Fitting a minibinder to ribosome maturation factor RimM

How can a small protein hold on to a surface where oily side chains, charges of both signs and open stretches of backbone lie side by side? Covering the oily parts releases water, but any polar group buried along the way needs a new partner. That was the problem posed by this site on RimM, a ribosome maturation factor from a Dehalococcoidia bacterium.

The target sequence was: MTASAAPPPPSHPGGPTEPREGFVAVGRVLRPHGNTGELRVAPFNPDLPNLQLDGEVYLQGERRRIERVRWDKGRVLLKLEGLERRGQVEDTRGELLEVAEDELLLQADAYLVSDIVGLEVVREDGRSLGRVSEVLHTGANDVYVVQGPSGETLIPAIAPVVEAVDVANGVLRITNELGLGDESS

The starting binder, 94 residues long, was: SLNVQFNVDPDDVKKSESKDGKRLIFEFEQDGKTVILDISKDYIRSKGFNPDKLTPKQPFFLGPLEAILARALKEGSAKIEEKDGVITYTISPN

A model of the two together, with the target as the first chain:
């Protein structure tokens, strides 16, 4: 039954549990950061261009461009256009960052599932982990299920992990840094 | 689609091991509830992860953890129990 509905993001006490009709939640504001209007955000899918420099998101119904983005301990610090001081963002705790469904598709570096399934997954060091057999849609980041002679490997489809997708040559390259696939041998 | 996004600061996730050393336990607060992920190390290895590197101190720690839960839910390897404000996912090889 979970395949038929857009899953809600995990809720935060005191904040919305569902995005607005016609929108997709791409992250949740955890708290203001610093005094210059930055927000600490829990991203739902950090690979979407919406949480990148010049991406556009809605916060409290207002459309705003991302002027700065940086990582801090597995979270994203965002500076949004027009929000310049901490006082302007004090009431955003628990709020969803949203993108219109049409804009999400236009802003994504979208690979069709059919383009991804079957690609050979190769680490930076040249080791093949096998081929993508399935893509799991989690409501946040996608997960590539890779089947190889040594077993299954799960690859979070996030930018620090996936280095290149080369559909023309049938290859998906991933980082060594996280040791993905080391235990499959 | 499954929704397994963890809306939590990684620094607030507690990691521990079972007494026999065969399982990892992750505990955090989300949505007014305590979430417990109780995961066999064998299961973690079977999905291509190193249990020793699955720690809140690693960059992007939540991605692999979310991937493990999503896969376990889809393939039926997770038992779910919720009571008294605690949700426990117990994940083992089938």
């Amino acid at each position: 039954m979970t395949a038929s509905a857009a899953p809600p993001p995990p809720s935060h006490p005191g904040g919305p549990t569902e995005p607005r009709e016609g929108f997709v939640a791409v992250g949740r504001v955890l708290r203001p950061h610093g005094n210059t209007g930055e927000l600490r955000v829990a991203p739902f899918n950090p690979d979407l261009p919406n949480l990148q420099l010049d991406g556009e998101v809605y916060l409290q119904g207002e459309r705003r461009r991302i002027e700065r983005v940086r990582w801090d301990k597995g979270r994203v610090l965002l500076k949004l256009e027009g929000l310049e001081r901490r006082g302007q963002v004090e009431d955003t705790r628990g709020e969803l960052l949203e993108v219109a469904e049409d804009e999400l598709l236009l802003q994504a570096d979208a690979y069709l599932v059919s383009d991804i399934v079957g690609l050979e997954v190769v680490r930076e060091d040249g080791r093949s982990l096998g081929r993508v057999s399935e893509v799991l849609h989690t409501g946040a980041n996608d997960v590539y299920v890779v089947q190889g002679p040594s077993g299954e490997t799960l690859i979070p489809a996030i930018a620090p992990v996936v280095e290149a997708v080369d559909v023309a040559n049938g290859v998906l390259r991933i980082t060594n840094e996280l040791g993905l696939g080391d235990e499959s041998s | 689609s499954l929704n397994v996004q963890f809306n939590v600061d990684p620094d607030d996730v507690k990691k521990s091991e079972s007494k026999d050393g065969k399982r990892l336990i992750f505990e955090f607060e989300q949505d007014g509830k305590t979430v417990i992920l109780d995961i066999s190390k064998d299961y973690i290895r079977s999905k291509g992860f190193n249990p020793d590197k699955l720690t809140p101190k690693q960059p992007f720690f939540l991605g692999p953890l979310e991937a493990i839960l999503a896969r376990a839910l889809k393939e039926g390897s997770a038992k779910i129990e919720e009571k008294d404000g605690v949700i426990t996912y117990t994940i083992s090889p089938n």

Nothing here was measured: the structures were computed, and every effect on binding is a model's informed guess. Each candidate was made from the best design so far, the parent, and compared with it.

The N3H variant's engagement with the target likely remained steady. The binder's Asn3, in a loop near the start of the chain, only grazed the target's Thr138, and histidine did the same. Neither side chain seemed to have much work to do, and the parent was kept.

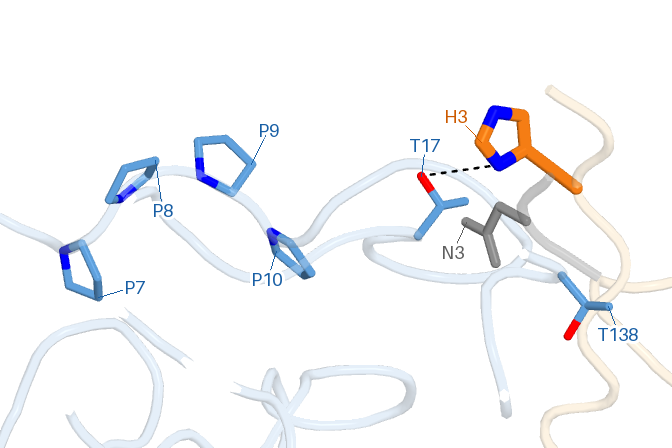
N3H near the target's Thr138, with the old side chain in gray, the new one in orange and target residues in blue. Only one of the repeated predictions is pictured each time, with dashes for its possible hydrogen bonds; a bond that most other predictions lack is treated as absent in the text.

Introduced into this binder, R71F was a predicted setback. Arg71, on the binder's second helix, had formed salt bridges with the target's Glu134 and Glu152 while resting against Leu136, Val145 and Leu154. Arginine suits such a mixed patch, with a greasy stem and a charged tip. Phenylalanine offered only the grease, which probably left the glutamates unpartnered. No reliable pose emerged, and the mutation was dropped.

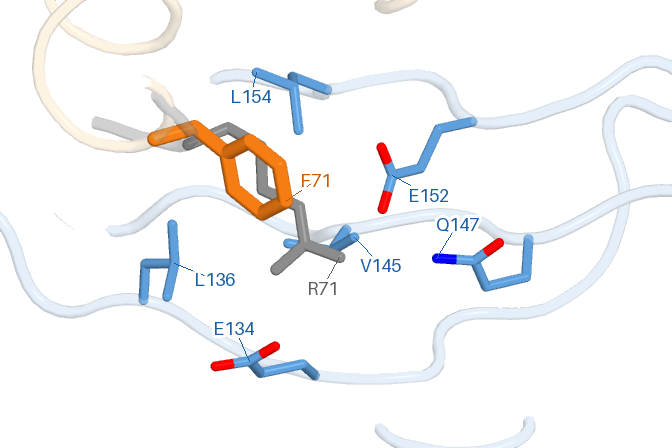
R71F among the target's Glu134, Leu136, Val145, Glu152 and Leu154.

S1Q/R45K was predicted to improve binding greatly. At the binder's tip, Ser1 had brushed the target's His137, whereas glutamine lay against Gly139. In the first helix, Arg45 had leaned on the target's Glu183, whereas lysine found no lasting partner.

The whole pose also moved. The binder's Asn50 gained a backbone hydrogen bond with the target's Gly179, and its Lys53 settled against that same glycine. Its Phe60 exchanged the target's Ile158 for Val161, and its Pro64 left Pro156. The new seating may explain the gain, though neither mutation could be credited alone. This candidate became the parent.

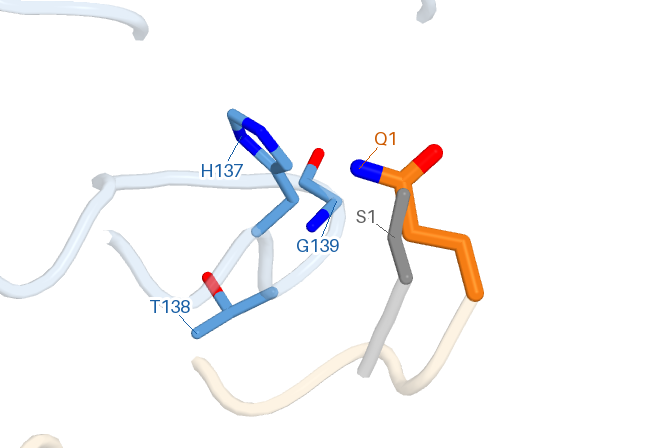
S1Q beside the target's His137, Thr138 and Gly139, with the old binder laid onto the new pose.

The F6Q variant's grip on the target likely faded. The binder's Phe6, a loop residue, had made a hydrogen bond through its backbone to the target's Arg75. Glutamine lay against Ala140 instead, while the binder's Val4 lost its backbone bond to Thr138 and its Gln5 came off Ala140. Perhaps the ring had held this stretch in register. The parent stood.

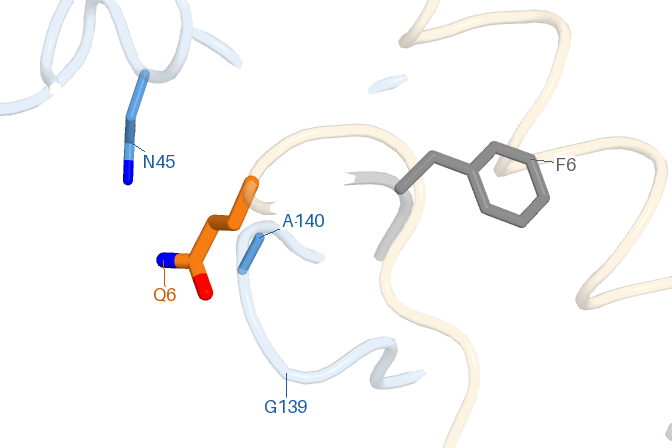
F6Q near the target's Asn45, Gly139 and Ala140, with the old binder laid onto the new pose.

In this binder, A67V was a large setback for predicted binding. Ala67, on the second helix, had nestled against the target's Val143 and Leu154, and with valine the model could not place the binder with confidence. A larger hydrophobic group can look attractive beside such neighbours, but there was probably room for little more than a methyl. Branched valine also suits a helix less well. Alanine stayed.

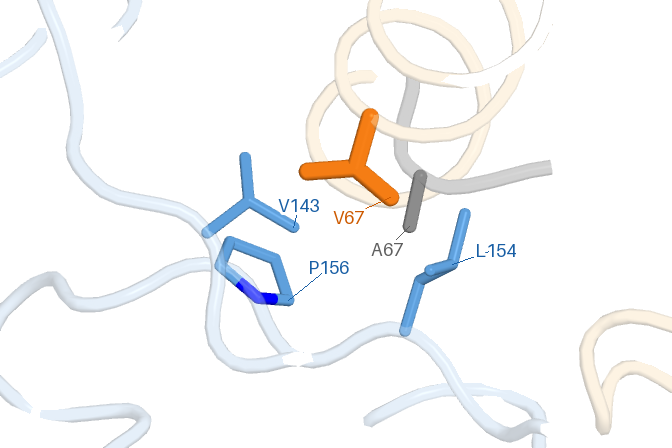
A67V facing the target's Val143, Leu154 and Pro156.

G48A was expected to weaken binding. Gly48, in the loop after the binder's first helix, had made backbone hydrogen bonds with the target's Glu152 and Gly181. Alanine kept the Gly181 bond and touched Thr153, but lost Glu152, and the binder's neighbouring Lys47 lost its backbone bond to Leu154. A new hydrogen bond from the binder's Glu66 to Asn141 apparently did not compensate. The added methyl may have spoiled a close approach between backbones, and it was not kept.

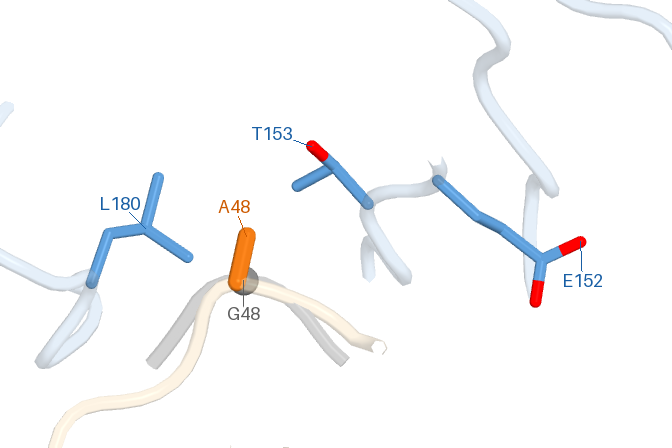
G48A beside the target's Glu152, Thr153 and Leu180.

With D9E/L62N, engagement with the target likely declined. The binder's loop residue Asp9 had formed salt bridges with the target's Arg31 and Arg40, and Leu62, on the second helix, had rested on Arg75. Neither replacement held a steady contact. The pose shifted, pulling the binder's Asn50 and Lys53 off Gly179 and its Pro59 off Glu177. The blame could not be divided between the mutations, and both were discarded.

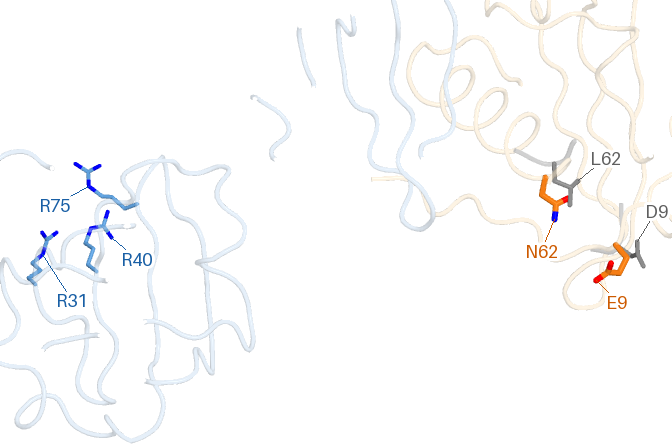
D9E/L62N with the target's Arg31, Arg40 and Arg75.

Introduced alone, D9R was a neutral change for predicted binding. Reversing the charge removed the salt bridges to the target's Arg31 and Arg40, while the binder's Gln58 gained a hydrogen bond to the backbone of Glu177. Either that bond made up the difference, or the bridges were worth little, as is common for charges exposed to water. This hinted that losing them was not the whole story in the preceding candidate. The parent was unchanged.

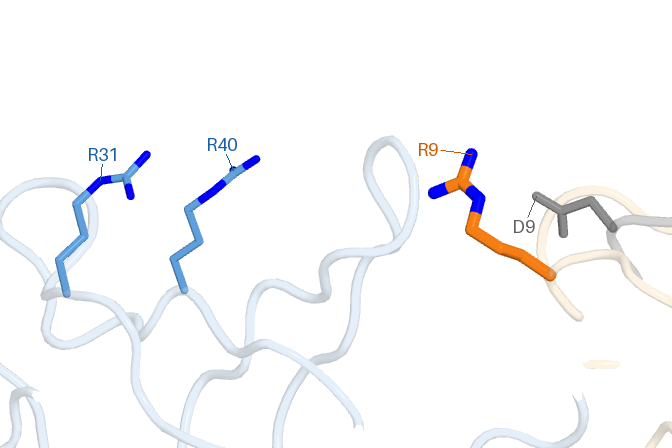
D9R opposite the target's Arg31 and Arg40.

K57H was predicted to weaken binding sharply. Lys57, in a binder loop, had only skimmed the target's Lys73, and histidine made no stable contact. Yet the pose moved: the binder's Phe60 returned to Ile158, and the contacts with Gly179 and Glu177 made by Asn50, Lys53 and Pro59 disappeared. The mutated residue's own contacts did not explain so large an effect, though it may have shaped the loop. Lysine remained.

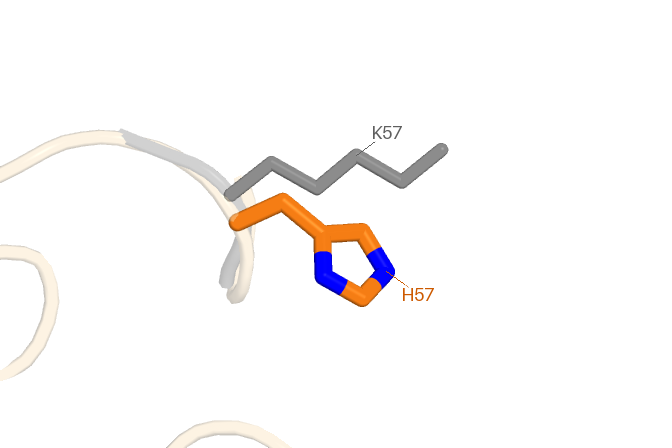
K57H, with the old binder laid onto the new pose and no target residue close enough to be drawn.

The E66Y/A67M variant's hold on the target likely fell steeply. On the second helix, the binder's Glu66 had paired with the target's Arg75, and Ala67 had fitted against Val143 and Leu154. With both enlarged, no trustworthy pose was found. Crowding at position 67 would agree with the valine result, but tyrosine could also have contributed. Neither was carried forward.

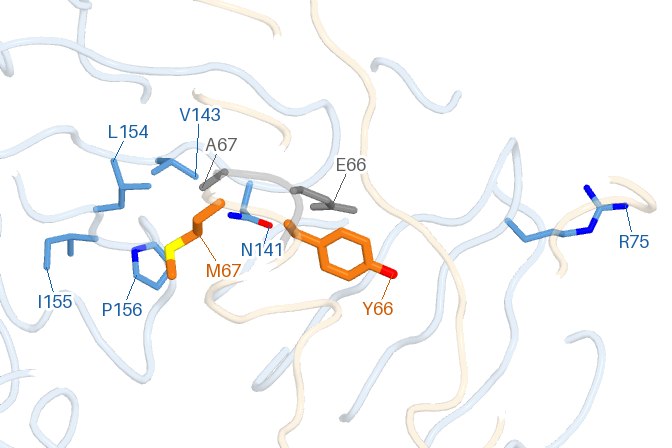
E66Y/A67M near the target's Arg75, Asn141, Val143 and Leu154.

Placed in the parent, D11E/F60R was a computed setback for binding. The binder's loop residue Asp11 had formed a salt bridge with the target's Lys73, which glutamate did not maintain. Phe60, in another loop, had lain against the target's Trp71, Gly74, Pro160, Val161, Thr175 and Glu177. Arginine touched Ile158 and Pro160, bonded to the backbone of Ala159 and formed a salt bridge with Glu177.

The pose shifted, and although the binder's Leu2 gained a backbone bond to His137, its Gly48 lost Glu152, and its Asn50 and Lys53 again lost Gly179. New polar contacts may have been poor payment for a well seated ring, but the two mutations were not separated. The pair was dropped.

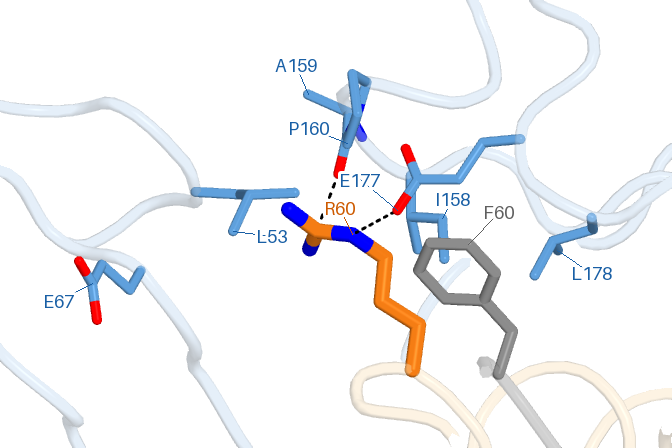
F60R near the target's Ile158, Ala159, Pro160 and Glu177.

S46N lowered the predicted binding. In the binder's first helix, both serine and asparagine made only glancing contact with the target's Glu152, so the contacts offered no explanation. Serine was retained.

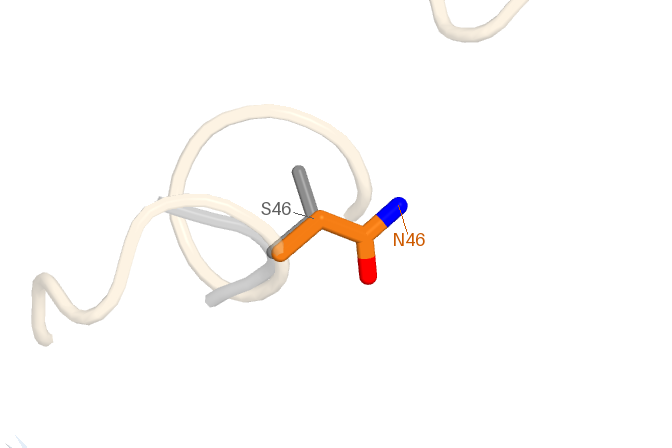
S46N, with no target residue close enough to be drawn.

The V8E variant's engagement likely faded dramatically. Val8, in the binder's opening loop, had lightly touched the target's Leu30 and Arg75, and glutamate found no steady partner despite that arginine. So little lost contact hardly accounted for the result. Possibly a charge in place of a hydrophobic group unsettled the loop. The parent stood.

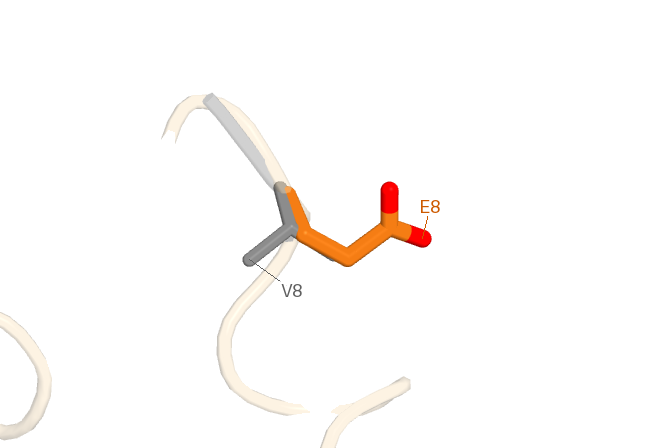
V8E, with the old binder laid onto the new pose and no target residue near enough to be shown.

Introduced into the parent, E66Q was a predicted improvement. The binder's Glu66 had made a salt bridge with the target's Arg75. Glutamine instead formed hydrogen bonds with Thr138 and Asn141, including the backbone of Asn141. An amide can both donate and accept hydrogen bonds and is cheaper to bury than a carboxylate, which probably suited this uncharged polar loop. This candidate became the parent.

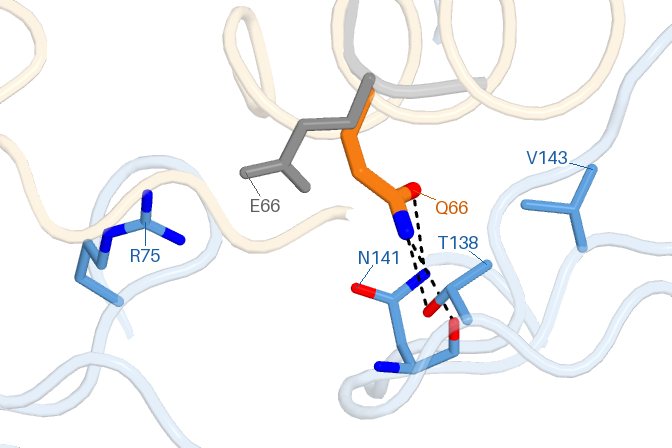
E66Q among the target's Arg75, Thr138, Asn141 and Val143.

F49Y was predicted to strengthen binding. Phe49, in the loop after the binder's first helix, had sat against the target's Leu154 and Leu180. Tyrosine preserved that packing, extended it to Leu178 and Gly179, and added a hydrogen bond to the backbone of Leu154. Its hydroxyl presumably satisfied a polar group at the edge of an oily patch, and the mutation was kept.

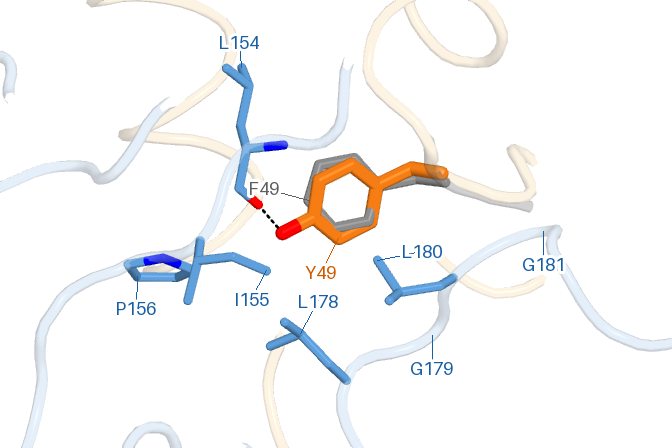
F49Y against the target's Leu154, Leu178, Gly179 and Leu180.

The best design overall thus carried S1Q/R45K/F49Y/E66Q. Its interface was modelled with confidence, and its predicted binding was far better than that of the start.

Its sequence was: QLNVQFNVDPDDVKKSESKDGKRLIFEFEQDGKTVILDISKDYIKSKGYNPDKLTPKQPFFLGPLQAILARALKEGSAKIEEKDGVITYTISPN

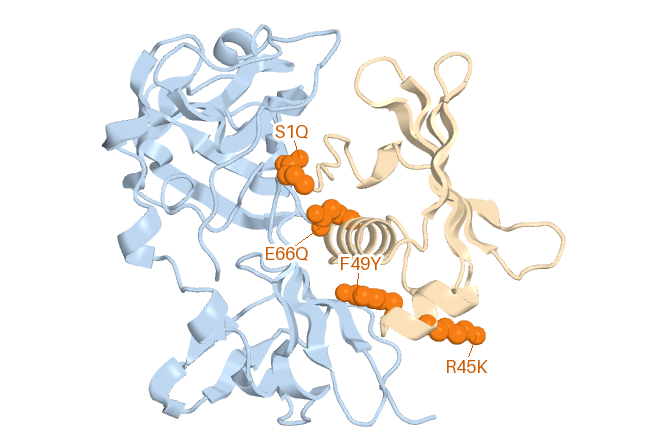
The final complex, with the target in pale blue, the binder in pale orange and side chains that differ from the start as orange spheres.

So what did this target want? The predictions favored a binder that covered the patch around the target's Leu154 while satisfying its polar rim. On the binder, that meant a small alanine at 67, arginine at 71 to reach the target's glutamates, tyrosine at 49 for packing plus a hydrogen bond, and a neutral amide at 66. They favored glycine at 48, the backbone pairing around it, and the pose that held the target's Gly179. Less certainly, they favored a ring at 60 near the target's Pro160 and Val161.

They argued against added bulk at binder positions 48 and 67, trading the charge at 71 for a ring, and the polar replacements tried at 6 and 8. Ser46 and Lys57 were also best left alone, for reasons the contacts did not reveal, whereas positions 3 and 9 each tolerated a change on their own.